Side-chain changes in a minibinder for IscX

The target is the Fe-S assembly protein IscX from Chloroflexota, or possibly one domain of it: MEESLPLAENNQLELYWESTYAVAMALIEMYPNTNPEEVGLSQMTDMILSLPGFSDDPSMVTERILLDIQIVWFEEASTL

The starting binder has 69 residues: SRRARLIRGRTRRFLRHLRAVLGRVRDFLQREAPRLGEGAVRAGLQRYANFYKAMVRYAPRHIARLAAQ

Structure prediction before any mutation:
Amino acid sequence: MEESLPLAENNQLELYWESTYAVAMALIEMYPNTNPEEVGLSQMTDMILSLPGFSDDPSMVTERILLDIQIVWFEEASTL
Amino acid sequence: SRRARLIRGRTRRFLRHLRAVLGRVRDFLQREAPRLGEGAVRAGLQRYANFYKAMVRYAPRHIARLAAQ
């Protein structure tokens, strides 16, 4: 927490539970060989909390949030 | 084609998500903000601004692929 104070823009992207697409893309980047369908929700919670820049309250996670992220993770990891 | 159907479906999901976020901003301004002090309103709006920046930075791969053509 040593960042200069530039109104939290340009150089620091913060991730929140409801940043569904950004979180999913970060998961793809950090875990490129993980099959999203095989990740349990508890495991996914830990993986998301470990993402660089994750800044939301850990206690606010819900099953709905995790399932939304998992769907996007699966779709965006799939080849078009 | 199958690929075209997949792209349309993923685009629709992205747009649905964007509309939901905008609806939450509207609801925040109409229902929560009148009960809050200026600082709390500004903090809430800043959270949504950061959320929007994240969505733009990590646009779905199919959209980025189309833009590269």
């Amino acid at each position: 927490m040593e960042e200069s104070l530039p109104l939290a823009e340009n150089n620091q992207l913060e991730l929140y539970w409801e940043s569904t697409y950004a979180v999913a893309m970060a998961l793809i980047e950090m875990y490129p060989n993980t099959n999203p369908e095989e990740v349990g929700l508890s495991q996914m919670t830990d993986m998301i909390l470990s993402l660089p820049g994750f800044s939301d309250d850990p206690s606010m996670v819900t099953e709905r949030i995790l399932l939304d992220i998992q769907i996007v993770w699966f779709e965006e990891a799939s080849t078009l | 084609s199958r690929r075209a159907r997949l792209i349309r479906g993923r685009t629709r999901r992205f747009l649905r998500h964007l509309r939901a976020v905008l609806g939450r901003v509207r609801d925040f301004l109409q229902r929560e903000a009148p009960r809050l002090g200026e600082g709390a309103v500004r903090a809430g709006l800043q959270r949504y601004a950061n959320f929007y920046k994240a969505m733009v930075r990590y646009a779905p791969r199919h959209i980025a692929r189309l833009a590269a053509q």

The site combines acidic target residues (E18, D56, E75, E76) with aromatic and nonpolar ones (L13, Y16, Y21, A22, M25). The arginine-rich binder meets it with two helices. Helix 1 lies against target E18, Y21, E75 and L80, while helix 2 reaches the target's loop residues L13 and Y16 and its helix carrying Y21 and M25. All structures and binding effects here come from computation, not measurement.

Each trial changes the baseline, the best binder so far, which is initially the starting sequence.

1. Q: What does R61W do? A: It is predicted to be harmful. Binder R61, on helix 2, forms hydrogen bonds with target E76. Tryptophan replaces a flexible, positive side chain with a bulky neutral one, which may suit this acidic neighborhood poorly. The variant has no reliable placement on the target, so its contacts are unknown.

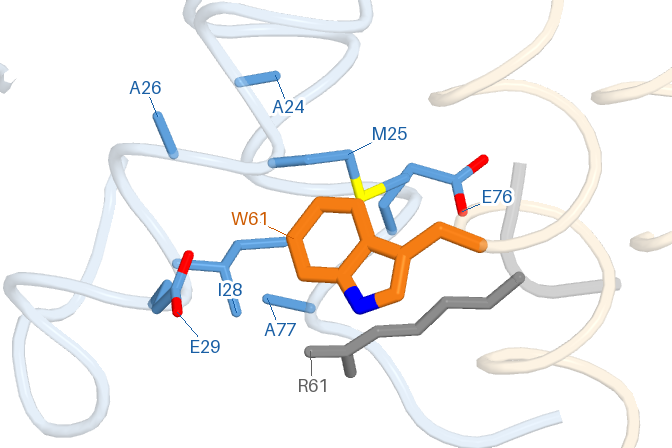
R61W is overlaid on the baseline near target M25, E29 and E76, with the old side chain gray, the new one orange and target residues blue. The close-ups each come from a single predicted structure, whose polar contacts are dashed; the text follows the consensus of the predictions, so the two can differ.

2. Q: How does R24V fare? A: It comes out behind in the prediction. On helix 1, binder R24 rests against target E18 and forms a salt bridge with it. Valine has neither the charge nor the reach for that pairing, a plausible cause, though the model cannot settle where the variant sits.

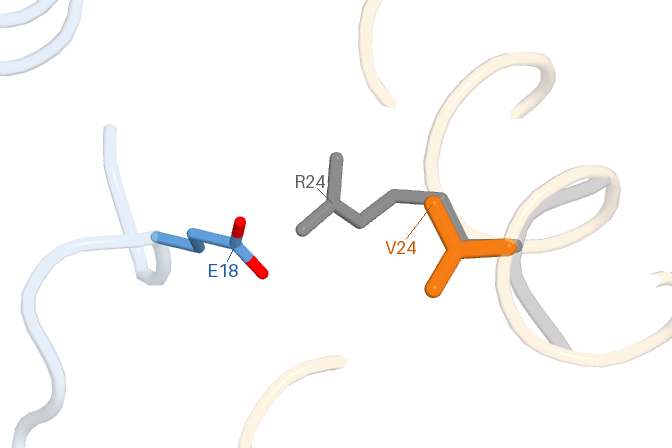
R24V is superimposed on the baseline beside target E18.

3. Q: What follows from R47P? A: The change is expected to hurt. Binder R47, on helix 2, lies against target Y16 and pairs with the charge of target D56. Proline removes the positive charge and tends to disrupt helices. Either effect could matter, and the new complex is too uncertain to separate them.

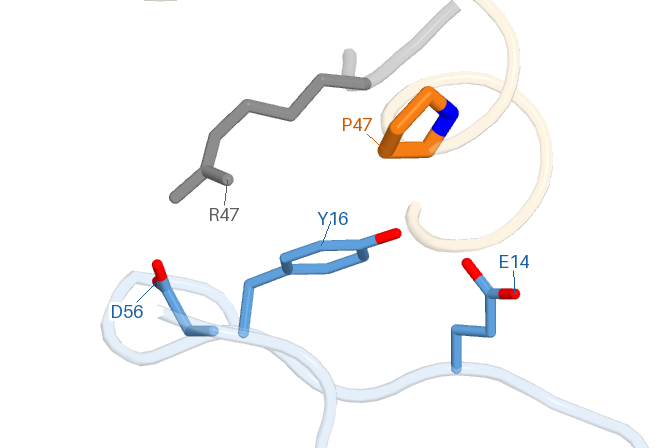
R47P is shown with target E14, Y16 and D56.

4. Q: How does R24K + R65L compare with the baseline? A: It is less likely to bind, by the model, and its position is unresolved. Lysine keeps the charge that binder R24 offers target E18, but has less reach and hydrogen-bonding capacity. Binder R65, on helix 2, has no consistent partner here, though leucine lowers the overall positive charge. Neither change can be blamed alone.

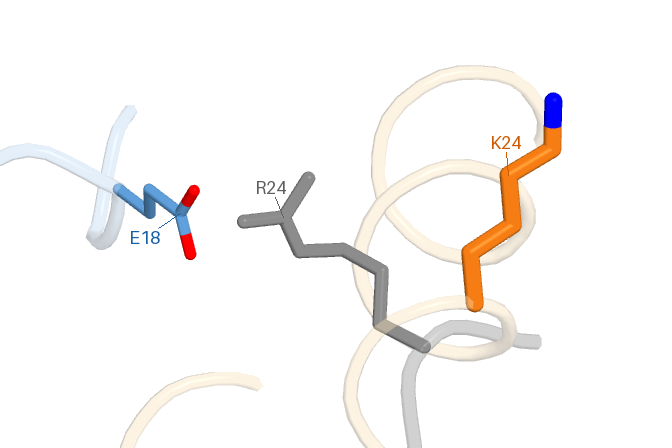
R24K is laid over the baseline next to target E18.

5. Q: What is the effect of L6K + R47G? A: The pair is predicted to be harmful. Lysine puts a charge where binder L6, on helix 1, touches nonpolar target L80. Glycine removes the side chain that meets target Y16 and D56, and may loosen helix 2. No dependable arrangement emerges, and either change could be responsible.

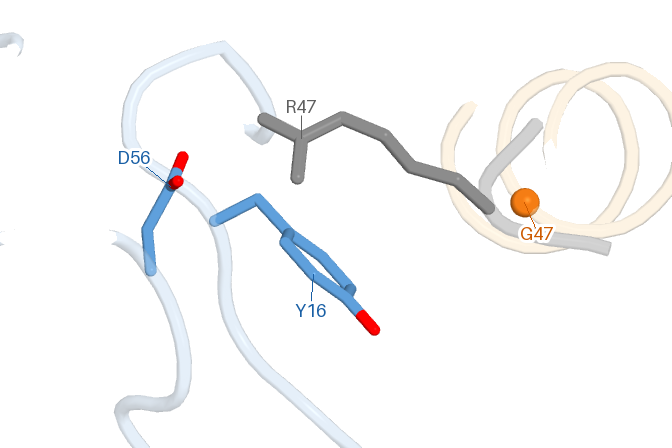
R47G is overlaid on the baseline with target Y16 and D56.

6. Q: Where does R13H + R24K rank? A: The prediction puts it behind, without a clear binding geometry. Binder R13, on helix 1, touches target I71 and forms a salt bridge with target E75. Histidine is shorter and mostly neutral, while lysine may alter the pairing with target E18. Their separate costs are unknown.

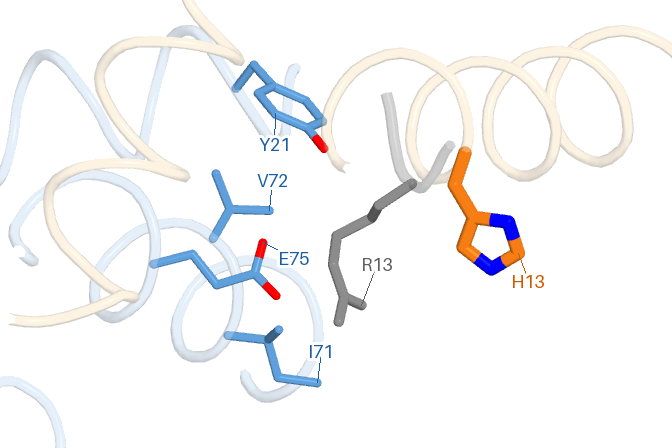
R13H is superimposed on the baseline among target Y21, I71, V72 and E75.

7. Q: What does Y58L do? A: It is expected to hurt. Binder Y58, on helix 2, nestles against target L13, A22 and M25. Leucine is nonpolar like that patch, but probably cannot cover it as the longer aromatic side chain does. The variant's own contacts cannot be read reliably.

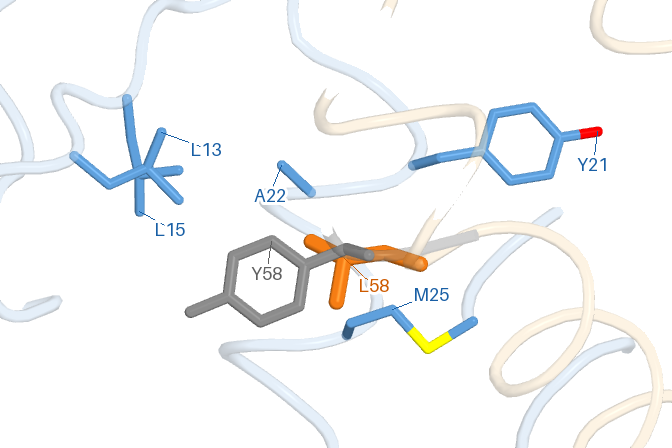
Y58L is laid over the baseline near target L13, A22 and M25.

8. Q: How does R24Y + R47I fare? A: By the model, binding becomes less likely, and no trustworthy placement results. The binder gives up the arginines that pair with target E18 and D56 for neutral side chains. Lost charge pairing is a reasonable inference, although the trial isolates neither position.

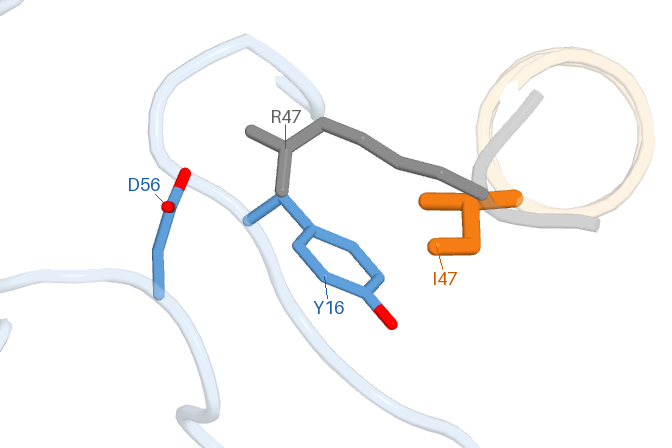
R47I is overlaid on the baseline beside target Y16 and D56.

9. Q: What happens with Y58R? A: It comes out behind in the prediction, so the starting sequence is still the baseline. Arginine brings a charge to the position facing nonpolar target L13, A22 and M25, and the complex becomes ill-defined. Since leucine also loses, tyrosine's shape may matter beyond simple hydrophobicity.

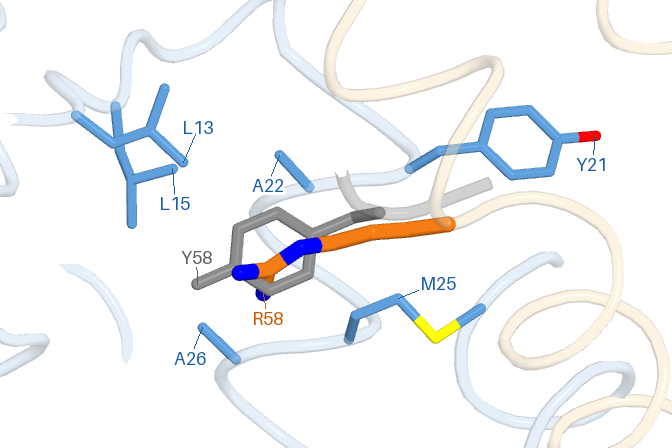
Y58R is superimposed on the baseline near target L13, A22, M25 and A26.

10. Q: What happens with R57Y? A: It is predicted to be very helpful and becomes the baseline. Both residues touch target L13 from helix 2, but a ring plausibly gives that leucine a broader nonpolar surface. Elsewhere, binder Y58 and R61 gain contact with target E29, and binder H62 gains a hydrogen bond to target E76, while binder A54 leaves target L13. Better seating of the whole helix may contribute.

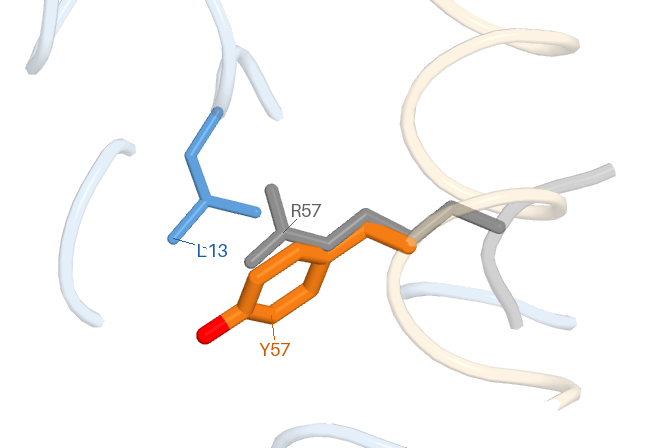
R57Y is shown beside target L13.

11. Q: Where does R24Y + H62K rank? A: It falls far behind in the prediction and cannot be placed with confidence. Tyrosine cannot reproduce binder R24's salt bridge to target E18. Binder H62, on helix 2, touches target M25 and hydrogen-bonds to target E76, a fit that lysine may miss despite its positive charge. The loss belongs to the pair.

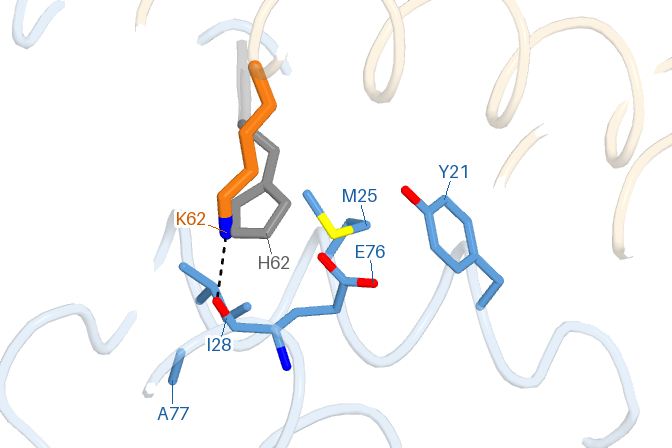
H62K appears with target Y21, M25 and E76.

12. Q: What is the effect of F51I? A: It is expected to help greatly and is carried forward. Binder F51, on helix 2, touches target Y16 and E18; isoleucine keeps both and adds target S19. The smaller, branched side chain may fit this loop more closely. Binder R47 gains a salt bridge to target E18, while binder N50 loses its hydrogen bond to target E14 and binder R61 stops resting on target E29.

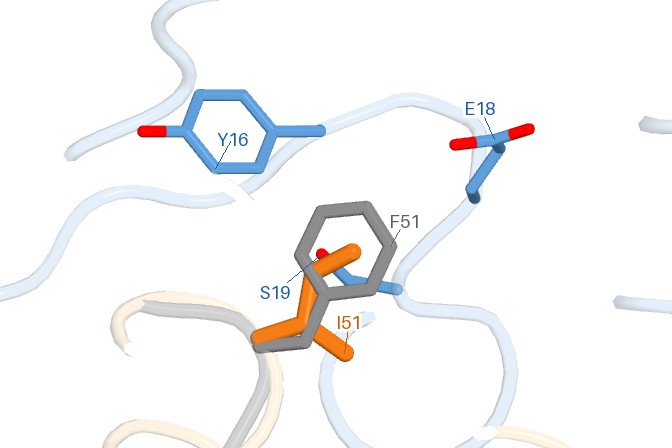
F51I is shown against target Y16, E18 and S19.

13. Q: How does R10A + L66I compare with the baseline? A: It comes out ahead in the prediction, and both changes are kept. By now binder R10, on helix 1, forms a salt bridge with target E76 and hydrogen bonds to the target backbone at E76 and S78. Alanine only grazes that glutamate. On helix 2, binder I66 meets target T79 where leucine has no steady partner, and binder Q69 gains a hydrogen bond to that threonine's backbone. These gains may outweigh the losses, but neither change earns separate credit.

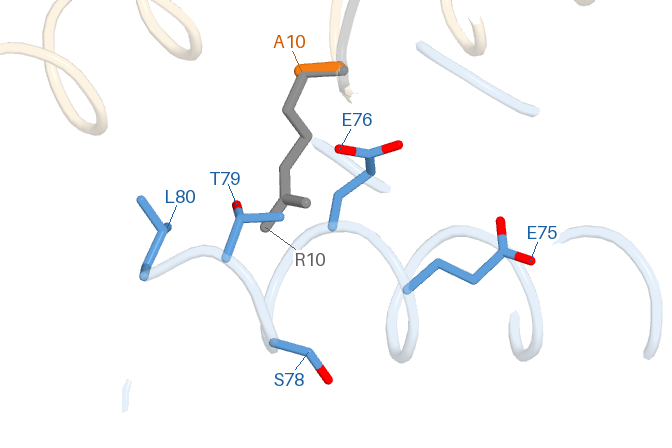
R10A appears with target E76, S78 and T79.

14. Q: What does A59L do? A: It is predicted to be harmless, with no clear gain, so the baseline stays. Binder A59, on helix 2, sits against target Y21, which the larger leucine only brushes. Binder N50 picks up contact with target E14. Extra bulk seems to add no useful packing here.

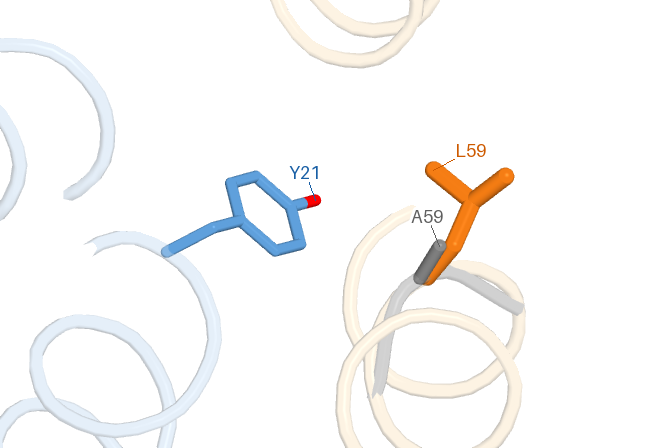
A59L is shown beside target Y21.

15. Q: How does R13Y fare? A: The variant is less likely to bind, by the model. In this baseline, binder R13 forms a salt bridge with target E76. Tyrosine instead lies against target V72, E75 and E76, and binder H17 gains contact with target T20. Wider contact apparently fails to replace a positive charge beside these glutamates.

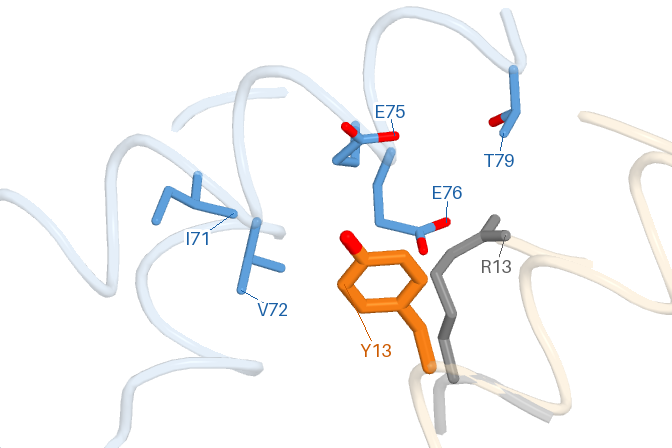
R13Y is shown among target V72, E75 and E76.

16. Q: What follows from K53Q + I66M? A: It comes out about level in the prediction and is not kept. Binder K53, on helix 2, rests on target L13, which glutamine scarcely reaches, while methionine preserves the contact with target T79. Binder R13 gains contact with target E75 and E76, and binder R16 forms a salt bridge with target E75, but binder L6 leaves target T79. These shifts may cancel.

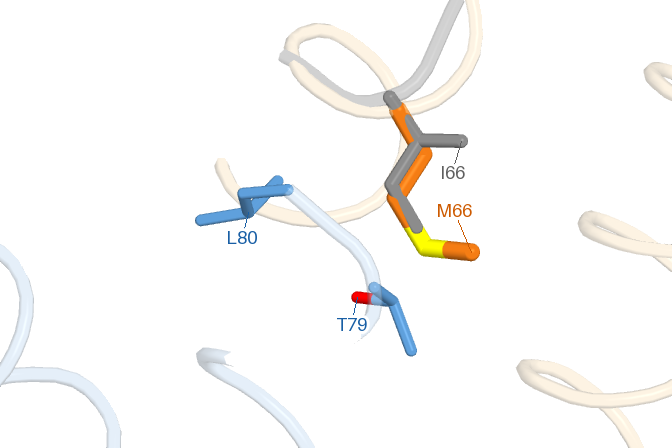
I66M appears beside target T79 and L80.

17. Q: What is the effect of R65I? A: It is expected to hurt badly. Binder R65, initially without a steady partner, now lies against target E29 and forms a salt bridge with it. Isoleucine removes the charge and is less favorable in a helix. Either could contribute, but the variant yields no credible complex to inspect.

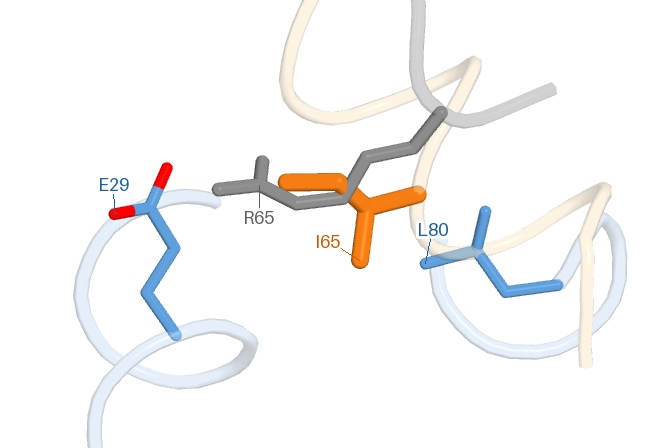
R65I is overlaid on the baseline near target E29 and L80.

18. Q: What does H62L do? A: It is predicted to be harmless but no real improvement, leaving the baseline in place. Leucine keeps histidine's contacts with target M25 and L80 but loses those with target E76. Binder R13 gains packing against that glutamate, and binder R16 pairs with target E75. Binder I66 leaves target T79, and binder R65 loses its contact and salt bridge with target E29, so that bridge alone cannot readily explain the large cost of R65I.

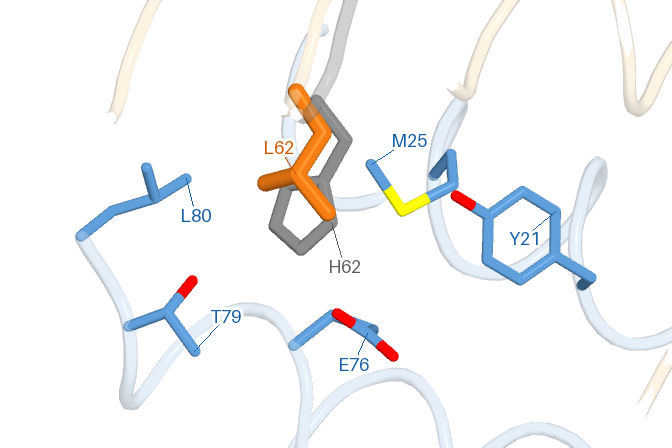
H62L is shown with target M25, E76 and L80.

The best design carries R10A + F51I + R57Y + L66I and comes out far ahead of the start in the prediction, with a confidently modelled interface: SRRARLIRGATRRFLRHLRAVLGRVRDFLQREAPRLGEGAVRAGLQRYANIYKAMVYYAPRHIARIAAQ

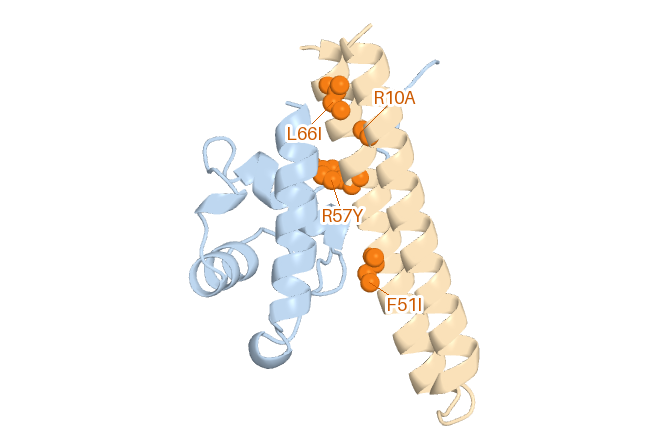
The whole final complex shows the target in pale blue and the binder in pale orange, with side chains that differ from the start as orange spheres.

The predictions favor a binder whose helix 2 carries most of the interface with well-fitted side chains. Isoleucine is preferred to phenylalanine at binder position 51, against target Y16, E18 and S19. Tyrosine is preferred at binder position 57, against target L13, and at 58, against target A22, M25, A26 and E29. Binder F14, H17, M55 and A59 surround target Y21, though only A59 is varied here. Binder A10 and I66 are favored as a pair.

Around this packing, the predictions favor arginine at binder positions 13, 47 and 65, facing target E76, D56 and E29 respectively. Binder R61, which ends up paired with target E29, is also worth keeping. So is binder R24, on the evidence of the earlier baselines, although it has no steady contact in the final complex. Binder position 62 accepts histidine or leucine against target M25 and L80.

The predictions argue against trading those arginines for the neutral residues tried, putting proline at binder position 47, or replacing binder Y58 with leucine or arginine. A larger side chain or wider contact is not in itself expected to help.